# Shaping a nanobody against a DUF2218 protein

Our target is a DUF2218 domain-containing protein from Corynebacterium cystitidis, possibly just one domain of it. The site is mostly helical, bordered by a strand and loops, and mixes aromatic and aliphatic side chains with charged ones.

Target sequence: MSETLTSTARVRTERPARYAKQLASHFSRKLNTHWDSDAARGTIEFPGEGIDGTPTQVDLIASDDVLMMTMTAEPARVEECERIVAMHLIRFGAKDNLQVTWTRSGGSEAHYSVADLEK

Starting nanobody: EVQLVESGGGLVRAGGSLRLSCAASLRTDLDFDIVFGWFRQDPGKEREFVAAIVSIDGYTSYPDSVKGRFTISKDNARNAVYLQMNNLKPEDTAVYYCAVGSIFRFSPKGYDYWGQGTQVTVSS

Predicted structure:
């Protein structure tokens, strides 16, 4: 069985690069991140569980009116990492009412909105 | 600097209940992605994940060994986190630690601040 799967989210917004940069900057305090302002691309790396765990990589690509997020993760970690990224983006973009739907390579989905934030 | 103080440990008979408390001081520069966790440790072993609660959305997680018996909760007004432990078994005997991190809820690596620990002993 594959050690990783892919999950993708496409978030419509008037400010895709602004939010992508904000995500990368926020996570840079604790995680390996990269942001290229000229290319409007970046990455966030979540460390794996335990000594031998596979890291989760998130690629951020901002173009026109869409923020594309692609995650490569172990099946056991994908839901947690999806939720972490989505909830931060939603918190940052709460006034824009951002919504995030992750679609996994197997076809299942996870949806997040402002209703999921702690009151 | 976050300081954590656990309380509520002690000796209890199998089948009994305990409620652990963790008082946390939070710095003004901590963000809303704080994760509170409970871990336990047998002598000579690594710390074992017991429960976590994620501040941004209130999501909780438990390993199968305690699911249905243990409940983590938080009280934002008191900056406190609790672990309600029901139907305790001798194998739950351990030192229990409260922890705070910002990203991960299953691994000790994801937690930056730890309490001193409180002993829970379950007699058969």
């Amino acid at each position: 069985m594959s050690e990783t799967l892919t999950s993708t989210a496409r978030v419509r917004t008037e400010r895709p690069a602004r939010y992508a940069k904000q995500l990368a900057s926020h996570f840079s305090r604790k995680l390996n991140t990269h942001w290229d302002s000229d290319a409007a691309r970046g990455t966030i790396e979540f460390p794996g569980e335990g000594i031998d765990g596979t890291p989760t990589q998130v690629d951020l690509i901002a173009s026109d009116d869409v923020l594309m997020m692609t995650m490569t993760a172990e099946p056991a970690r994908v839901e947690e990492c999806e939720r972490i990224v989505a909830m931060h983006l939603i918190r940052f973009g709460a006034k824009d009412n951002l919504q995030v739907t992750w679609t996994r390579s197997g076809g299942s989905e996870a949806h997040y909105s402002v209703a999921d934030l702690e009151k | 600097e976050v300081q954590l103080v656990e309380s509520g440990g002690g000796l209890v008979r199998a089948g009994g209940s305990l409620r652990l408390s963790c008082a946390a001081s939070l710095r003004t520069d901590l963000d809303f992605d704080i994760v509170f966790g409970w871990f336990r440790q047998d002598p000579g072993k690594e710390r074992e994940f017991v429960a976590a609660i994620v501040s941004i959305d209130g999501y909780t997680s438990y390993p199968d060994s305690v699911k249905g018996r243990f409940t983590i909760s938080k009280d934002n007004a008191r900056n406190a986190v609790y672990l309600q432990m029901n139907n305790l078994k001798p194998e739950d005997t351990a030192v229990y630690y409260c922890a705070v991190g910002s990203i991960f809820r299953f691994s000790p690596k994801g937690y930056d601040y730890w309490g001193q620990g409180t002993q829970v002993t379950v007699s058969s």

Residues are numbered sequentially along each chain, without an antibody numbering scheme. Every structure and outcome here is computed, and none has experimental support. Each candidate carries substitutions in the nanobody and faces the incumbent, the best design so far.

## 1. Positions 103 and 107

With valine in place of Ile103 and aspartate in place of Ser107, both in CDR3, our first candidate ranks lower. Ile103 rests against the target's Phe27 and Phe46, while Ser107 only grazes its Glu49. The candidate has no reliable pose, so we must reason from the incumbent: valine may fill less space, and aspartate may repel the glutamate.

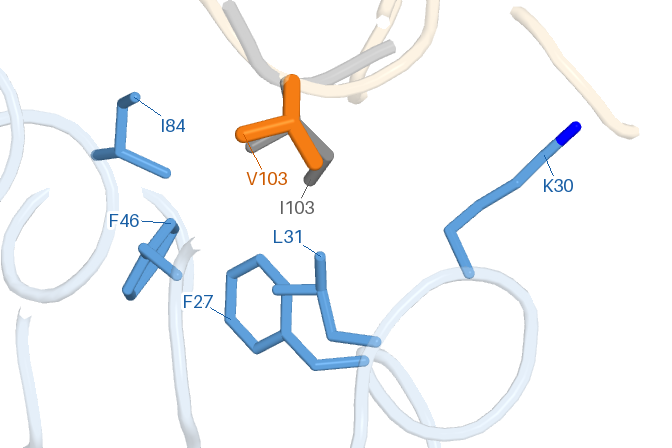
Valine in place of Ile103 near target Phe27 and Phe46, with the old side chain gray, the new one orange and target residues blue. Each close-up shows one of several predicted models, with close polar atoms joined by dashes; only those that persist from model to model count as bonds in the text.

## 2. Positions 58 and 106

Predicted affinity falls sharply with glutamine in place of Gly58 in CDR2 and valine in place of Phe106 in CDR3. Gly58 makes a backbone hydrogen bond to target Glu118, and Phe106 lies against target Glu49 and Glu80. No dependable pose emerges. Glutamine might strain the loop, or valine might cover too little surface.

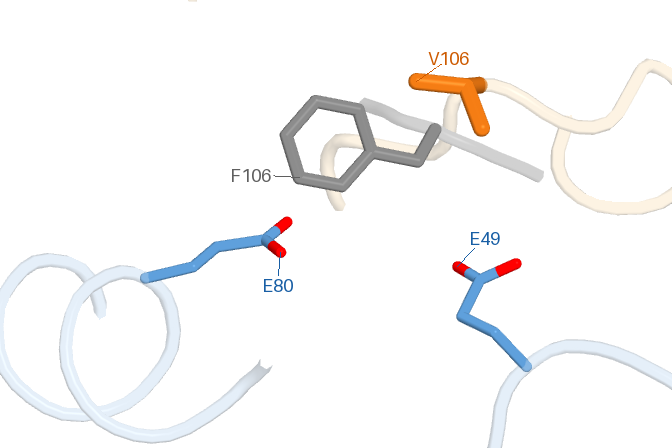
Valine in place of Phe106 beside target Glu49 and Glu80.

## 3. Positions 55 and 104

Glycine in place of Ser55 and proline in place of Phe104 are together computed to be unfavorable. Ser55 hardly reaches target Glu118, whereas Phe104 sits against target Pro47. The new pose is uncertain, but losing the aromatic ring or altering backbone flexibility could be responsible.

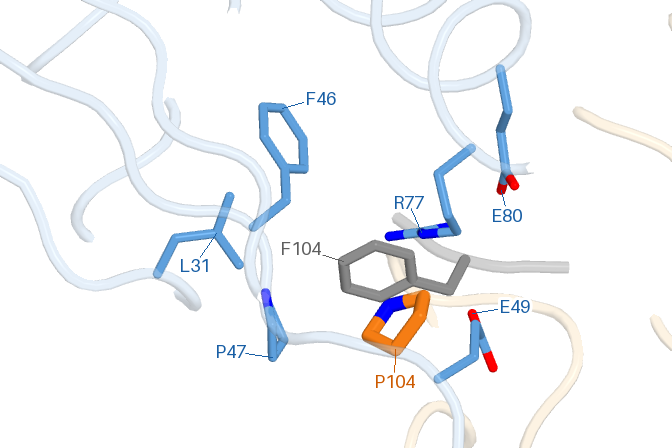
Proline in place of Phe104 near target Leu31, Phe46 and Pro47.

## 4. Positions 59 and 104

Next come aspartate in place of Tyr59 and valine in place of Phe104, and the candidate ranks far lower. Both remove rings that meet the target, at Arg83 and Pro47 respectively. Aspartate might seem a natural partner for arginine, but there is no trustworthy pose to show such a pairing.

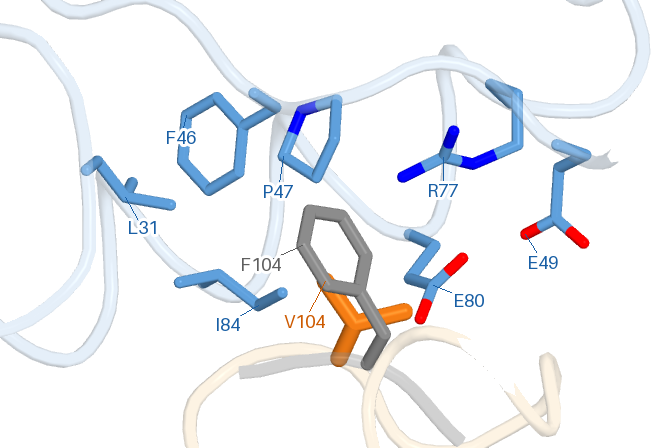
Valine in place of Phe104 near target Phe46, Pro47 and Ile84.

## 5. Positions 57 and 103

Given glutamate in place of Asp57 and leucine in place of Ile103, the nanobody is predicted to bind more weakly. Asp57 forms a salt bridge with target Arg83 and touches target Met87. Both substitutions preserve chemistry while changing shape, and the pose is unresolved. Since valine at 103 also accompanies a loss, the target's phenylalanines may prefer isoleucine's shape.

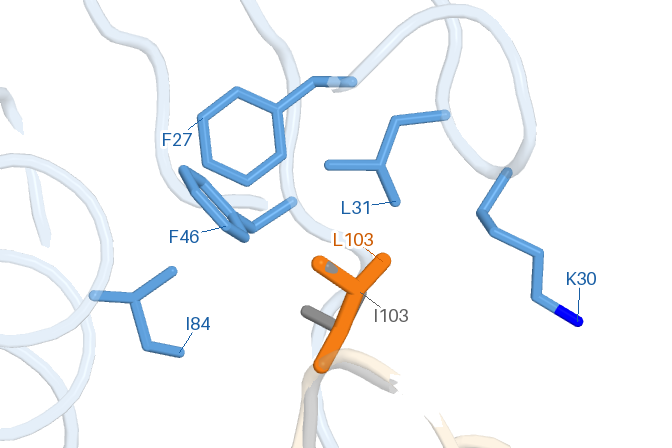
Leucine in place of Ile103 near target Phe27 and Phe46.

## 6. Positions 29 and 105

Asparagine in place of Asp29 and threonine in place of Arg105 bring a large decrease in predicted affinity. Asp29 has no lasting contact with the target. Arg105 lies along target Glu80, making a salt bridge and a backbone hydrogen bond, although the target's like-charged Arg83 is close. The candidate cannot be placed reliably, but I suspect threonine is too short to cover this surface.

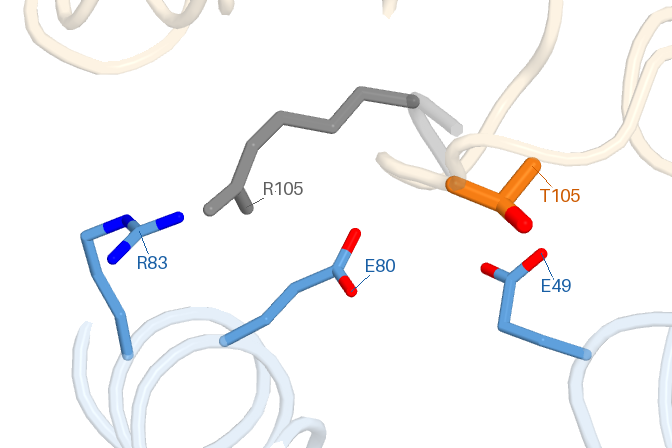
Threonine in place of Arg105, laid onto the earlier design's pose, near target Glu80 and Arg83.

## 7. Positions 32 and 107

The candidate with aspartate in place of Phe32 and arginine in place of Ser107 ranks lower. Phe32, in CDR1, nestles against target His88, Arg91 and Phe92, while Ser107 is peripheral. We have no firm pose, though a small charged group would plausibly be a poor replacement for that ring.

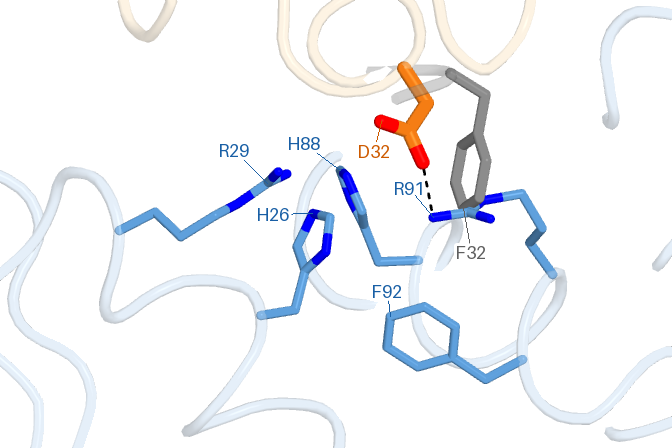
Aspartate in place of Phe32 near target His88, Arg91 and Phe92.

## 8. Positions 32 and 112

Predicted affinity decreases with isoleucine in place of Phe32 and tyrosine in place of Asp112. Isoleucine keeps position 32 hydrophobic but lacks a flat face, and tyrosine cannot reproduce Asp112's salt bridge with target Lys30. Either could matter, and the pose is too uncertain to tell. All our substitutions so far are set aside.

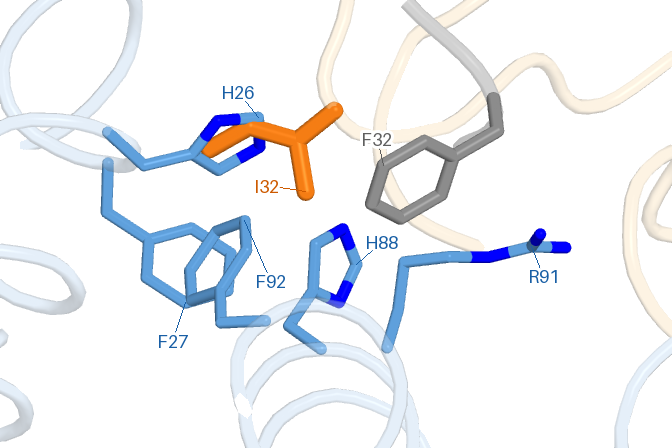
Isoleucine in place of Phe32, laid onto the earlier design's pose, near target His88, Arg91 and Phe92.

## 9. Positions 56 and 59

With leucine in place of Ile56 and histidine in place of Tyr59, both in CDR2, the nanobody is predicted to bind much more tightly. Leucine keeps isoleucine's contacts with target Met87, Arg91 and Leu117, and its backbone hydrogen bond with Glu118, while also reaching His88. Histidine, like tyrosine, lies against target Arg83.

Over in CDR3, Ser102 gains hydrogen bonds to target Lys30, and Phe104 now touches that lysine. Leucine's different branching may let the whole nanobody seat better, but we cannot divide the credit. Both substitutions go forward in the new incumbent.

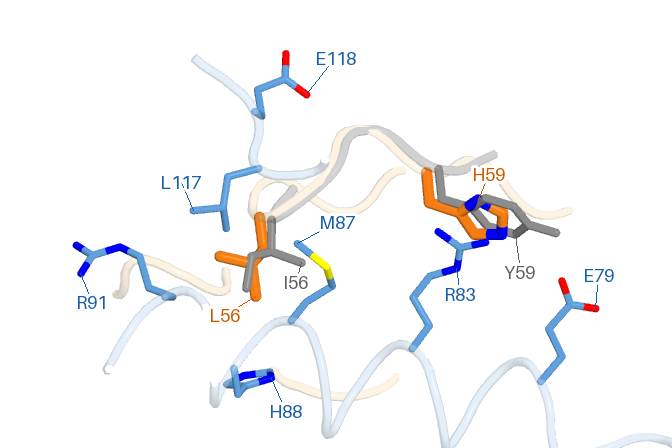
Leucine in place of Ile56 and histidine in place of Tyr59 near target Arg83, Met87, His88, Arg91 and Leu117.

## 10. Positions 56 and 112

Glycine in place of Leu56, paired with tryptophan in place of Asp112, is computed to be strongly unfavorable. Glycine removes the side chain nestled among target Met87, His88, Arg91 and Leu117, and tryptophan removes the charge facing target Lys30. Both losses look costly, although no credible pose confirms this.

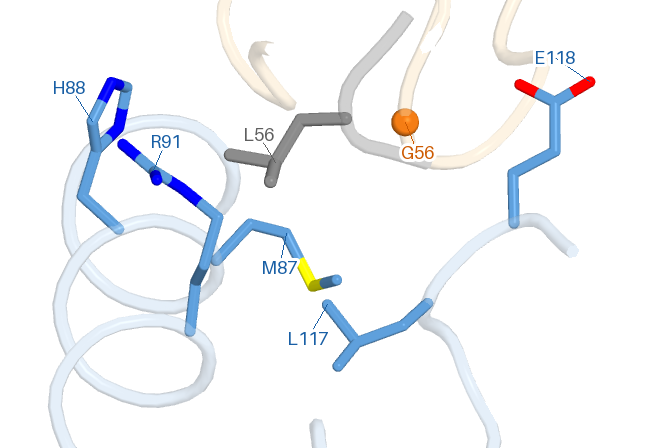
Glycine in place of Leu56 near target Met87, His88, Arg91 and Leu117.

## 11. Positions 31 and 107

Predicted affinity is essentially unchanged by glycine in place of Asp31 and arginine in place of Ser107. Asp31's salt bridge with target Arg29 disappears, while Arg107 reaches target Pro47, where serine has no stable contact. Binder Ile103 also meets target Ile84, and binder Arg105 pairs with target Glu79. Gains and losses may cancel, and the incumbent stays. Arginine's tolerance here points to Phe32's removal as the likelier problem in candidate 7.

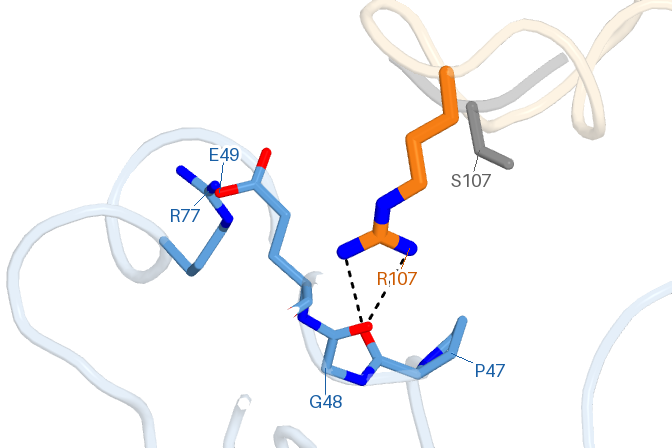
Arginine in place of Ser107 near target Pro47 and Glu49.

## 12. Positions 101 and 105

Valine in place of Gly101 and glutamine in place of Arg105 send predicted affinity steeply down. Gly101 just brushes target Lys30, and Arg105 lies against target Glu80 in a salt bridge. Without a settled pose, we can only suggest that valine crowds the loop or that glutamine offers neither the charge nor enough compensating surface.

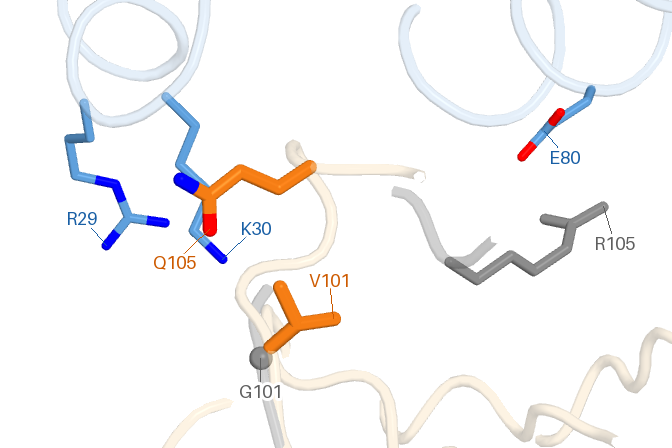
Glutamine in place of Arg105 and valine in place of Gly101, laid onto the earlier design's pose, near target Lys30 and Glu80.

## 13. Positions 30 and 105

Predicted affinity rises with phenylalanine in place of Leu30 and tyrosine in place of Arg105. Neither residue at binder position 30 holds a contact with the target. Tyrosine gives up the salt bridge but still lies against target Glu80 and adds Ile84. Binder Phe104 gains target Phe46, and Phe106 gains Ile84, while framework Lys74 loses its salt bridge with target Glu118.

So position 105 can do without a charge. A broad ring may supply packing that threonine and glutamine cannot, though an indirect effect of Phe30 remains possible. This candidate becomes the incumbent.

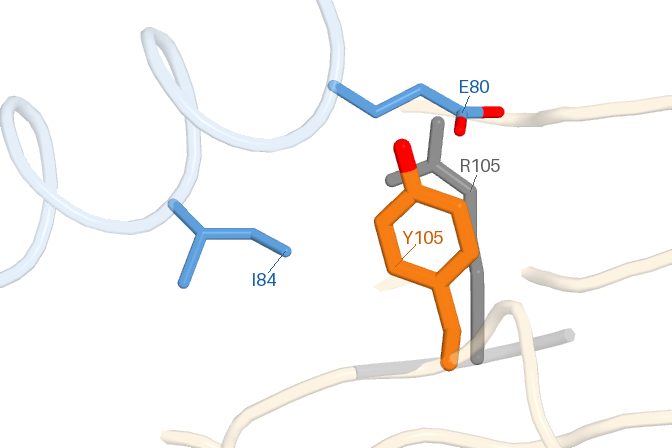
Tyrosine in place of Arg105 beside target Glu80 and Ile84.

## 14. Positions 33 and 57

With threonine in place of Asp33 and tryptophan in place of Asp57, the design ranks far lower. Threonine keeps the hydrogen bond to target His88 but loses the packing there and the bond to His26. Tryptophan abandons target Arg83 and lies against Met87, His88 and Leu117. Meanwhile binder Phe32 loses His88, and Leu56 loses both Met87 and His88. The bulky ring may be displacing its neighbors.

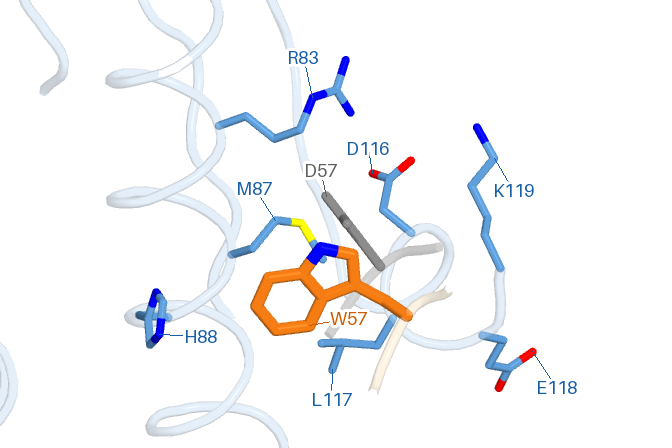
Tryptophan in place of Asp57 near target Arg83, Met87, His88 and Leu117.

## 15. Positions 56 and 57

Phenylalanine in place of Leu56 and tyrosine in place of Asp57 leave the ranking about level. Phenylalanine preserves leucine's contacts. Tyrosine loses the salt bridge yet stays against target Arg83 and Met87, and binder Lys74 regains its bridge with target Glu118. Fit may therefore matter more than charge at 57, given the losses accompanying glutamate and tryptophan. We keep the incumbent.

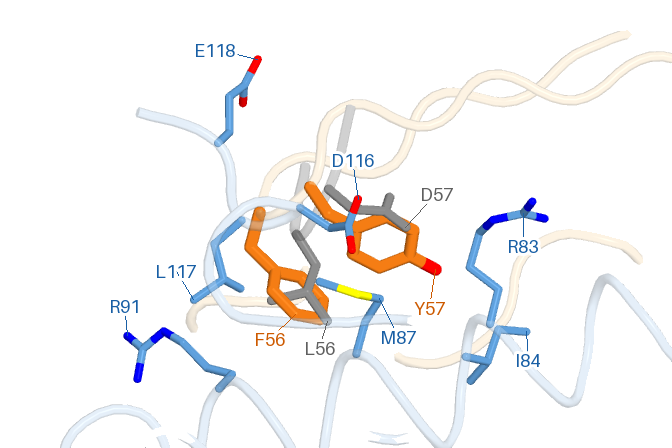
Phenylalanine in place of Leu56 and tyrosine in place of Asp57 near target Arg83, Met87, Arg91 and Leu117.

## What this target wants

Our best design is candidate 13, carrying Phe30, Leu56, His59 and Tyr105. It ranks far above the start, with a confidently predicted interface.

Final nanobody: EVQLVESGGGLVRAGGSLRLSCAASLRTDFDFDIVFGWFRQDPGKEREFVAAIVSLDGHTSYPDSVKGRFTISKDNARNAVYLQMNNLKPEDTAVYYCAVGSIFYFSPKGYDYWGQGTQVTVSS

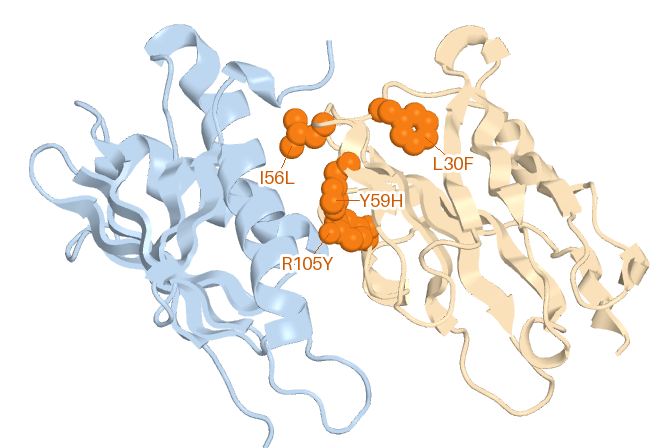
The final complex, with the target pale blue, the nanobody pale orange and side chains that differ from the start as orange spheres.

Because substitutions come in pairs, each preference is an inference. In CDR1, the predictions favor aromatic Phe32 against target His88, Arg91 and Phe92, with Asp33 hydrogen bonding to His26 and His88. In CDR2, they favor leucine, or perhaps phenylalanine, at 56 against target Met87 and Leu117. Target Arg83 suits histidine at 59 and aspartate, or perhaps tyrosine, at 57.

In CDR3, they favor Ile103 against target Phe27, followed by aromatic rings at 104, 105 and 106 covering the target's Phe46, Pro47, Glu80 and Ile84. Binder Ser102 and Asp112 provide polar partners for target Lys30.

The predictions argue against shrinking these packing side chains, placing tryptophan at 57, removing the charge at 112, or enlarging the glycines at 58 and 101. A salt bridge appears negotiable where well-fitted packing takes its place.